# Minibinder mutations against a Haladaptatus VapC toxin

The target is a type II toxin-antitoxin system VapC family toxin from Haladaptatus.

Target sequence: MAPDKSRLFDASSLVELIKHGNGAAAAAFSQYTLDHAFYEAGNSFWNDSAAQQLVSREDATDTIDYLDSVREEMIVLSLSDVGATAVFDTAWDEGVTYYDAAYITAAQETNAMLVTEDGGMADHASEAVSVATAEEILKE

Starting binder: GRRLRAQVLIDGEEAYVIIKEKRNKWLINVFGFKDEPYNAKEETLEEAVEVVKEALEENNAKILEIKFKSDDEEFKSYVKEALEKFKLQ

Computed backbone of the complex, before any changes:
């Protein structure tokens, strides 16, 4: 069942949903994210395999294919969809990176709840948008 | 490429199957099935659909809806016909 309020997932929350298993990643279907989230998430899974040697290349490749399948079920916003200047203003006003500001601004523009595991992003976002972790939305 | 997502019920819970064409292969992902994450790679659509049928049978799954991301009518007709027996009545 779709949530009453749209959600916008950052890379950390997408990674968490995939690692959770048991169909958790379906929570992202038809929900928002940014195009660069998939490079960030892909790098996280690459780091687990190639850099940290925590998982095999085959398992990491399977995970990347799985992530890509989730991406194709999401509403993926570009910088032009969100607005480059709006993102910059958010970054300046909130004292966050341009990358973090992109997620916050996108959540504002779509009137969505920001889903993130990043406490710093969540703290900065909380005055402007509703925030939750992936674990919190899975308990709903 | 040609792609679909099937929403299914397994023991009253929502689950999903994705079949997609990529680089002359067919990829299958399942969400909420007993053997997650399940990634199968098959050479043909027919083989991919057979893998999905086996997964649906093993999980006693019933299809609620199939959403296609393709304009290929032959692809869509084949899949609808092949999976008809799994549709929720």
């Amino acid at each position: 069942m779709a949530p009453d309020k749209s959600r916008l997932f950052d890379a950390s929350s997408l990674v968490e949903l995939i690692k959770h298993g048991n169909g958790a990643a379906a929570a992202a279907f038809s929900q928002y994210t940014l195009d660069h989230a998939f490079y960030e998430a892909g790098n996280s899974f690459w780091n687990d395999s190639a850099a940290q040697q925590l998982v095999s290349r085959e398992d990491a490749t399977d995970t990347i294919d799985y992530l890509d399948s989730v991406r194709e079920e999401m509403i993926v916003l570009s910088l032009s969809d969100v607005g480059a200047t709006a993102v910059f203003d958010t970054a300046w006003d909130e004292g966050v990176t341009y990358y973090d500001a992109a997620y916050i601004t996108a959540a504002q523009e779509t009137n969505a709840m920001l889903v993130t595991e990043d406490g710093g992003m969540a703290d900065h976002a909380s005055e402007a948008v509703s925030v939750a972790t992936a674990e919190e939305i899975l308990k709903e | 490429g040609r792609r679909l997502r099937a929403q299914v019920l397994i023991d009253g819970e929502e689950a999903y199957v994705i079949i997609k064409e990529k680089r002359n292969k067919w990829l299958i992902n399942v969400f909420g099935f007993k053997d997650e994450p399940y990634n199968a790679k098959e050479e043909t659509l027919e083989e991919a659909v057979e893998v999905v049928k086996e997964a649906l049978e093993e999980n006693n799954a019933k299809i609620l809806e199939i959403k296609f991301k393709s304009d290929d009518e032959e692809f869509k007709s084949y899949v609808k016909e092949a999976l008809e027996k799994f549709k929720l009545q």

Every structure here, and every gain, loss or tie in binding, is computed rather than measured.

## Strands 1 and 2

Should p.Arg3Glu/p.Glu14Pro be adopted, the target is predicted to be held far more weakly. In the starting binder, Arg3 forms salt bridges with target Glu72 and Glu73, and Glu14 hydrogen-bonds to the backbone of target Met1. The mutant cannot be placed reliably. Charge repulsion and a proline-distorted strand are both plausible causes. The starting design remains the running best.

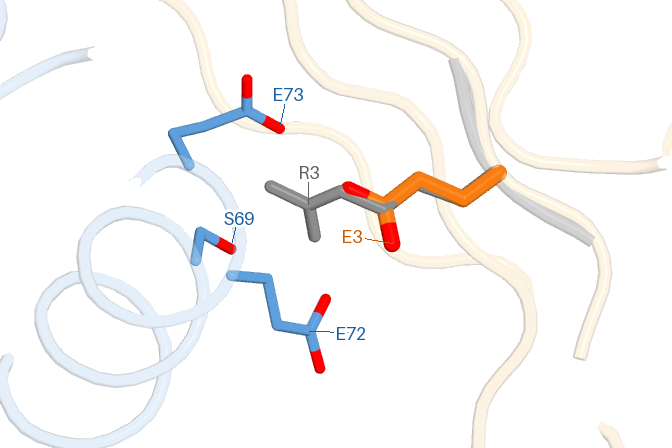
The p.Arg3Glu mutation, laid onto the earlier pose, with the old side chain gray, the new one orange and target Ser69, Glu72 and Glu73 blue. These views use one predicted model apiece and draw its polar contacts as dashes; a bond that most other predictions lack is treated as absent in the text.

For p.Lys20Met, predicted binding is far lower. Binder Lys20 pairs with target Asp68 and Glu72 and hydrogen-bonds to Ser69, whereas methionine yields no dependable complex. Its length is similar, so the missing charged amine is the likely problem.

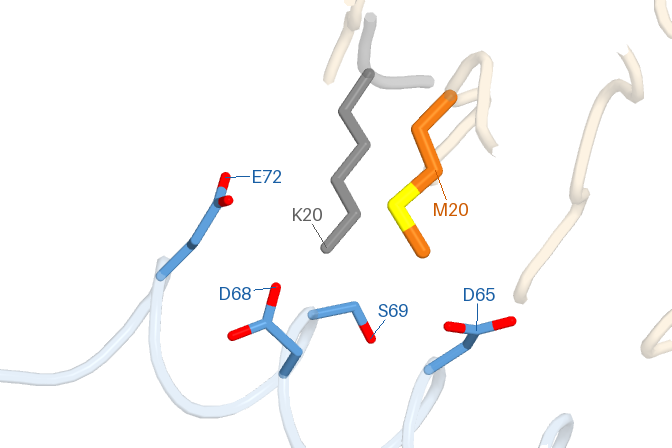
The p.Lys20Met mutation beside target Asp65, Asp68, Ser69 and Glu72.

With p.Arg3Trp/p.Pro37Ser, modelled binding worsens sharply. Tryptophan cannot reproduce the salt bridges of binder Arg3, and the binding mode becomes uncertain. Binder Pro37 has no lasting target contact but may shape its loop, so either mutation could be responsible.

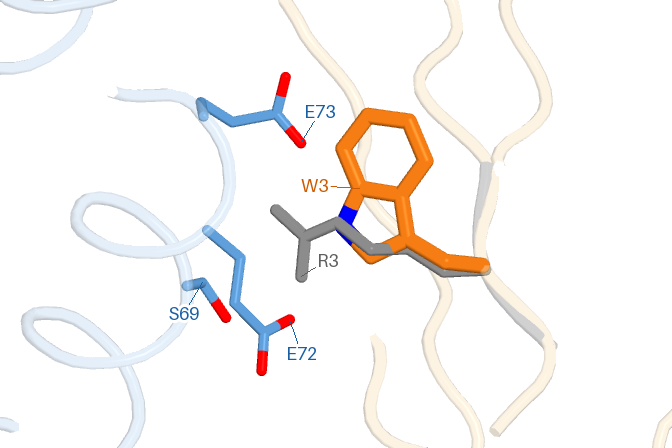
The p.Arg3Trp mutation, laid onto the earlier pose, near target Ser69, Glu72 and Glu73.

The p.Tyr16Phe mutant is predicted to bind about as strongly. Both rings rest against target Ala26 and Phe29, suggesting that the hydroxyl is dispensable. The running best keeps tyrosine.

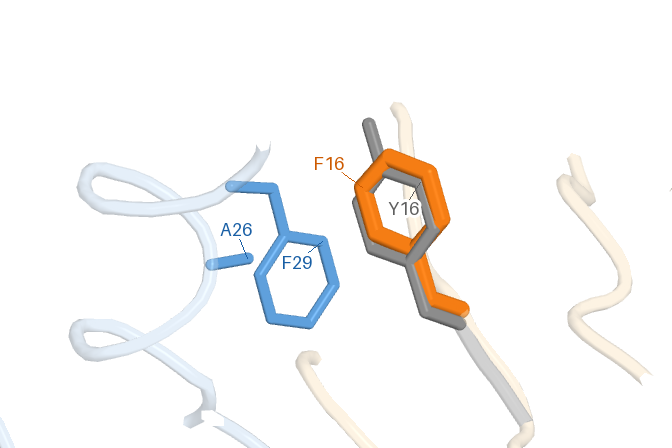
The p.Tyr16Phe mutation beside target Ala26 and Phe29.

Should p.Tyr16Leu be adopted, a far weaker hold is expected. No trustworthy pose emerges. Since phenylalanine is tolerated here, target Ala26 and Phe29 seem to need a broad aromatic face more than hydrophobicity alone.

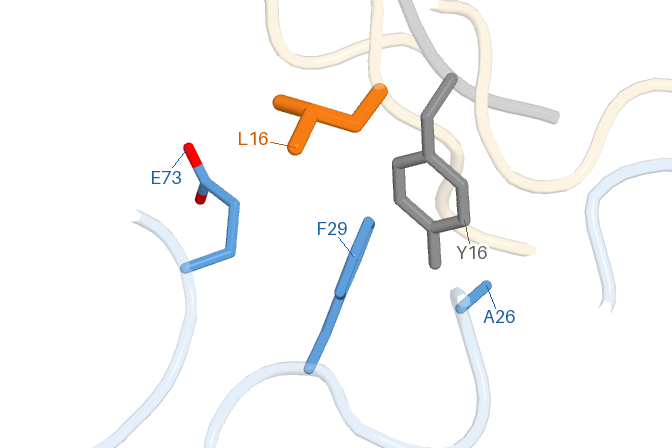
The p.Tyr16Leu mutation with target Ala26, Phe29 and Glu73.

## The rim of the interface

For p.Glu36Asp/p.Asn39Asp, computed binding is lower. Binder Asn39 hydrogen-bonds to the backbone of target Asp62, while Asp39, lacking the amide donor, only grazes target Tyr66. Binder Asn29 also loses its bond to target Ser69. Position 36 makes no persistent contact in either form, but its part cannot be separated out.

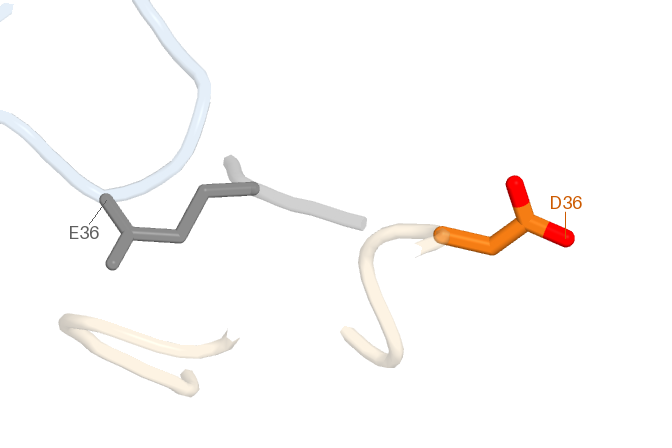
The p.Glu36Asp mutation, with the old binder laid onto the new pose and no target residue close enough to draw.

With p.Glu36His, predicted binding worsens. Neither side chain engages the target consistently. Binder Arg5 stops packing against target Glu73, but the contacts offer no clear explanation.

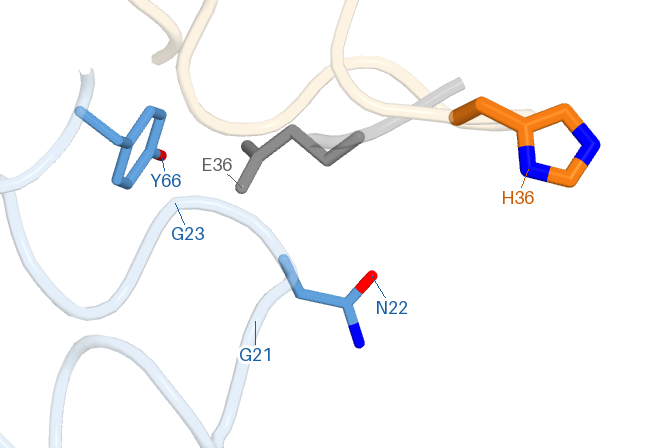
The p.Glu36His mutation near target Gly21, Asn22, Gly23 and Tyr66.

The p.Glu14Gly mutant is expected to bind less strongly. The hydrogen bond to the backbone of target Met1 disappears, and flexible glycine may also loosen strand 2. The starting design is still the running best.

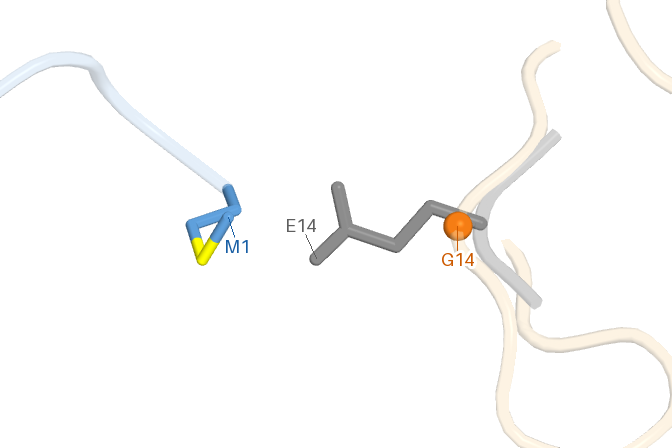
The p.Glu14Gly mutation beside target Met1.

## The sheet against the acidic helix

Should p.Arg3Tyr be adopted, the target is predicted to be held more tightly. Arginine's salt bridges give way to a ring lying against target Glu72 and Glu73, with a hydrogen bond to Glu73. Elsewhere, the backbone of binder Val30 gains a bond to target Tyr66, and binder Lys69 shifts its salt bridge from Glu73 to Glu72. Packing combined with a polar tip apparently serves better here than positive charge. This mutant becomes the running best.

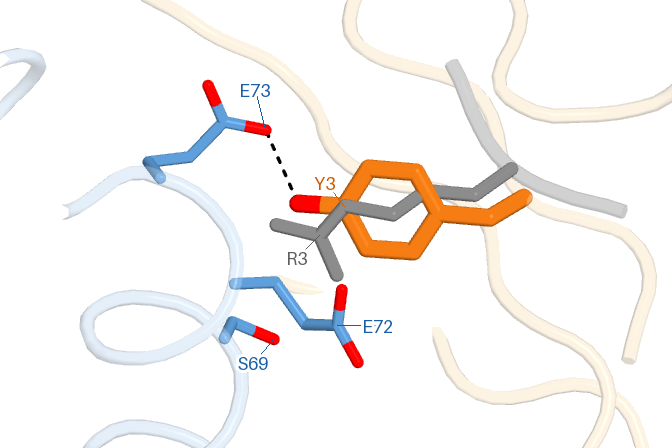
The p.Arg3Tyr mutation with target Ser69, Glu72 and Glu73.

For p.Asn29Asp, modelled binding is about steady. Aspartate preserves the packing against target Tyr66 and the hydrogen bond to Ser69. A new salt bridge from binder Arg23 to target Asp65 may offset hydrogen bonds lost at binder Val30 and Glu36. The mutation is not kept.

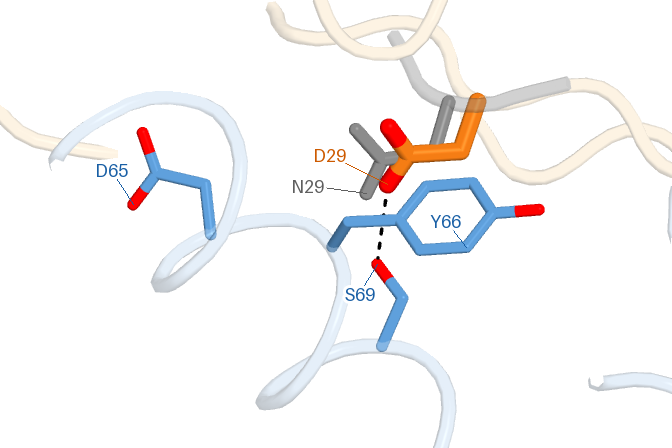
The p.Asn29Asp mutation beside target Asp65, Tyr66 and Ser69.

With p.Leu27Ala, predicted binding roughly holds. Alanine no longer reaches target Asp65, which suggests that leucine's contact with this charged residue is worth little. The running best retains leucine.

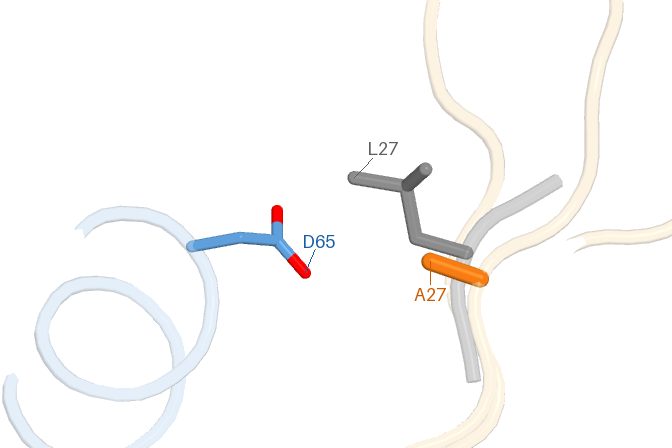
The p.Leu27Ala mutation beside target Asp65.

The p.Val30Thr mutant is predicted to bind more strongly. Both residues bond to target Tyr66 through their backbone, so the contacts do not explain the gain. Threonine keeps valine's strand-friendly branching while adding a hydroxyl, and it is carried forward.

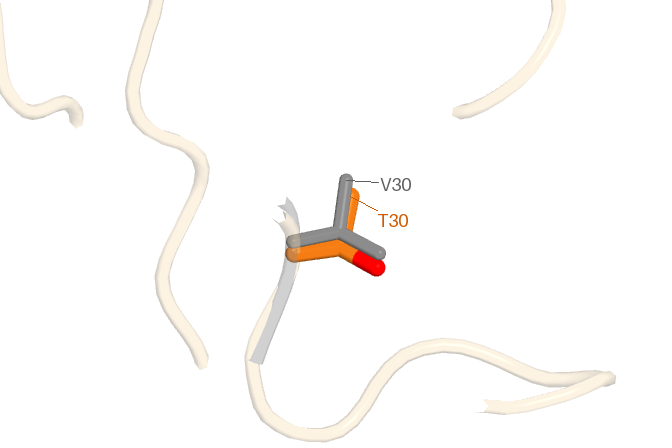
The p.Val30Thr mutation, with no target residue near enough to draw.

Should p.Lys41Met be adopted, the expected hold on the target is weaker. Binder Lys41, on strand 4, forms a salt bridge with target Asp62, whereas methionine merely brushes Asp65. As at binder position 20, the charge appears to matter, and lysine stays.

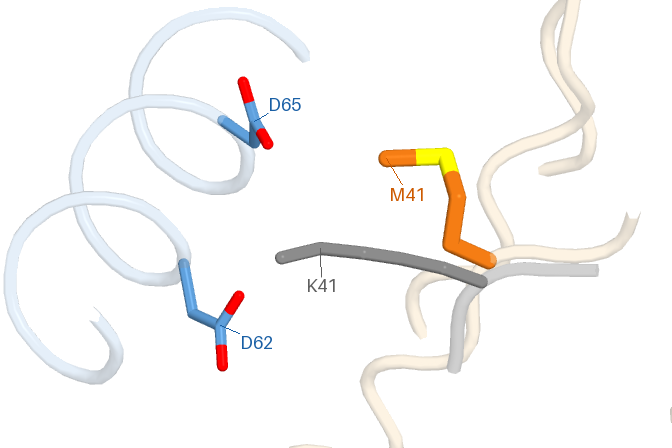
The p.Lys41Met mutation with target Asp62 and Asp65.

For p.Gly1His/p.Asn29His, computed binding is higher. On strand 3, His29 keeps the hydrogen bond to target Ser69 and extends its packing from Tyr66 alone to Asp65 and Ser69 too. Binder His1 makes a glancing contact with target Glu72, and binder Lys41 gains a salt bridge to target Glu58. The broader fit of His29 is a plausible cause, though neither mutation is tested alone. Both enter the running best.

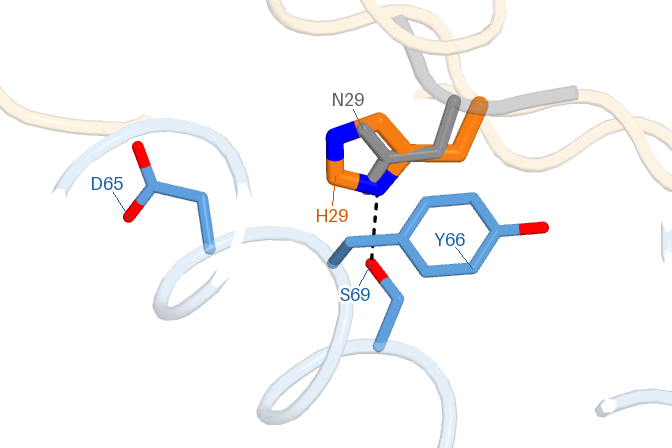
The p.Asn29His mutation beside target Asp65, Tyr66 and Ser69.

## Around target Gly23, Phe29 and Tyr66

With p.Arg5Asn/p.Tyr38Glu, modelled binding improves. Binder Tyr38 has no stable target contact, but Glu38 reaches from its loop to sit against target Gly21 and Tyr66, hydrogen-bonding to Tyr66 and the backbone of Asn22 and Gly23. A carboxylate is well suited to accepting bonds from backbone amides and a hydroxyl. On strand 1, Asn5 gives up contact with target Phe29 and replaces the salt bridge to Glu73 with a hydrogen bond. Both mutations are carried forward, their separate contributions unknown.

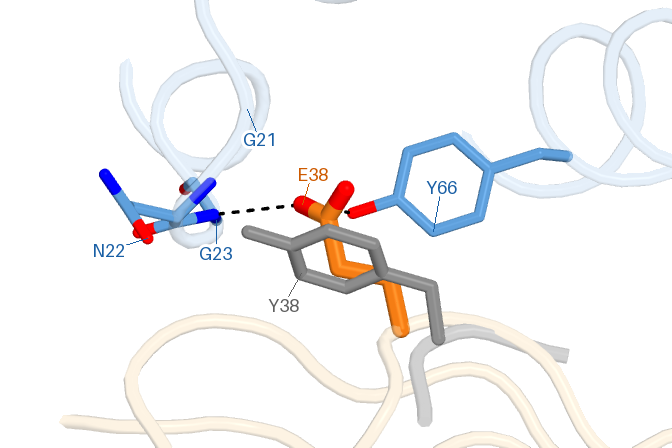
The p.Tyr38Glu mutation with target Gly21, Asn22, Gly23 and Tyr66.

The p.Thr30Val/p.Phe31Ala mutant is predicted to bind far less strongly. Binder Phe31 nestles among target Gly23, Ala25, Ala26, Phe29, Tyr66 and Val70, while alanine only skims Asn22 and Gly23. Binder position 30 also loses its backbone bond to target Tyr66. Vacating this largely hydrophobic patch probably costs much, although undoing the earlier threonine gain may contribute. Neither mutation is kept.

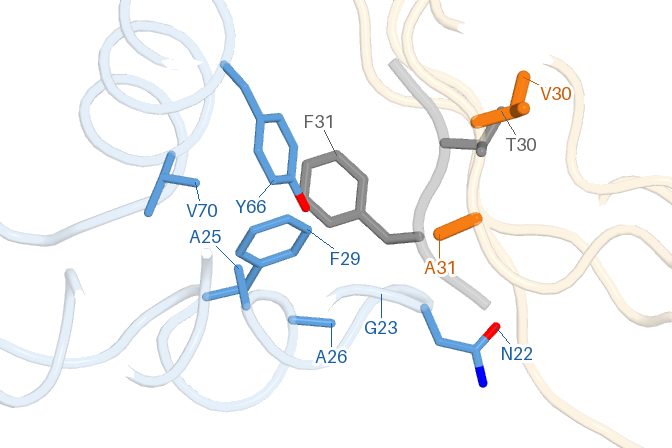
The p.Thr30Val/p.Phe31Ala mutations with target residues including Gly23, Ala26, Phe29, Tyr66 and Val70.

Should p.Lys20His/p.Glu38Leu be adopted, the target is predicted to be held more weakly. Histidine, shorter and mostly neutral, loses lysine's salt bridge to target Asp68 and its hydrogen bonds to Asp65 and Ser69. Leucine keeps none of the loop glutamate's bonds. Either loss could account for the decline, and the running best stands.

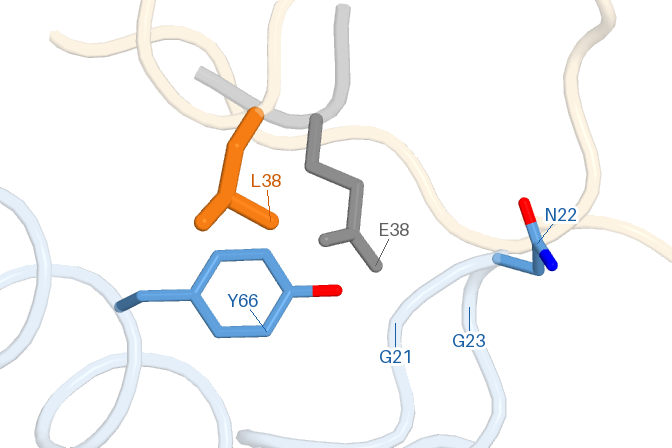
The p.Glu38Leu mutation near target Gly21, Asn22, Gly23 and Tyr66.

For p.Tyr16Arg/p.Arg23Leu, predicted binding is far lower. The pair removes the ring that covers target Ala26 and Phe29 along with a loop salt bridge to target Asp65, and the complex can no longer be modelled with confidence. This fits an aromatic preference at binder position 16 without isolating it. Both mutations are dropped.

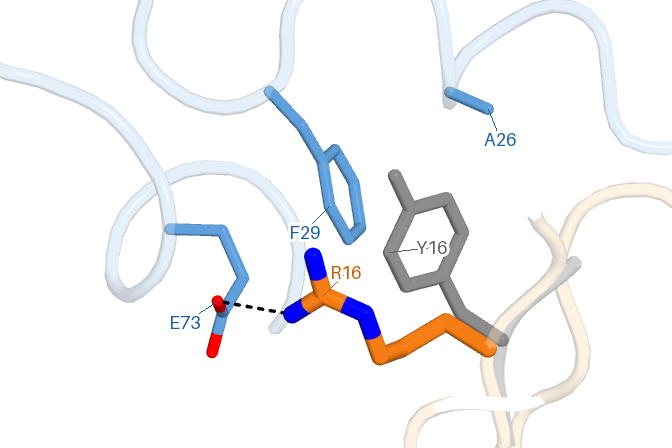
The p.Tyr16Arg mutation with target Ala26, Phe29 and Glu73.

## The whole interface

The best design overall carries p.Gly1His/p.Arg3Tyr/p.Arg5Asn/p.Asn29His/p.Val30Thr/p.Tyr38Glu. It is predicted to bind far better than the start, through a confidently modelled interface.

Final binder: HRYLNAQVLIDGEEAYVIIKEKRNKWLIHTFGFKDEPENAKEETLEEAVEVVKEALEENNAKILEIKFKSDDEEFKSYVKEALEKFKLQ

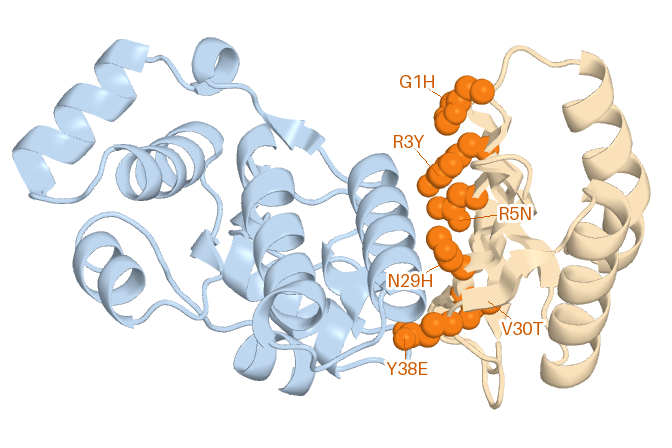
The final complex, with the target pale blue, the binder pale orange and side chains that differ from the start as orange spheres.

The predictions favor a binder that covers the target's hydrophobic patch with aromatic rings: phenylalanine at position 31 against target Phe29, Tyr66 and Val70, and tyrosine or phenylalanine at 16 against target Ala26 and Phe29. Along the acidic helix they favor lysines at binder positions 20 and 41, facing target Asp68 and Asp62, with binder Lys22, Arg23 and Lys69 supplying further salt bridges.

Positive charge is not preferred everywhere, since tyrosine outperforms arginine at binder position 3. Threonine is favored at 30 for unclear reasons. Histidine at 29 and glutamate at 38 combine packing with hydrogen bonds, and asparagine at 5 bonds to target Glu73, though support for these three comes only from paired mutations. Binder position 27 tolerates trimming to alanine.

The predictions argue against neutralizing binder Lys20 or Lys41, removing the ring at 16, or placing glycine at 14 or histidine at 36. Paired mutations also warn, less directly, against shrinking binder Phe31, making Glu38 hydrophobic, or setting an acid at position 3 opposite the target's glutamates.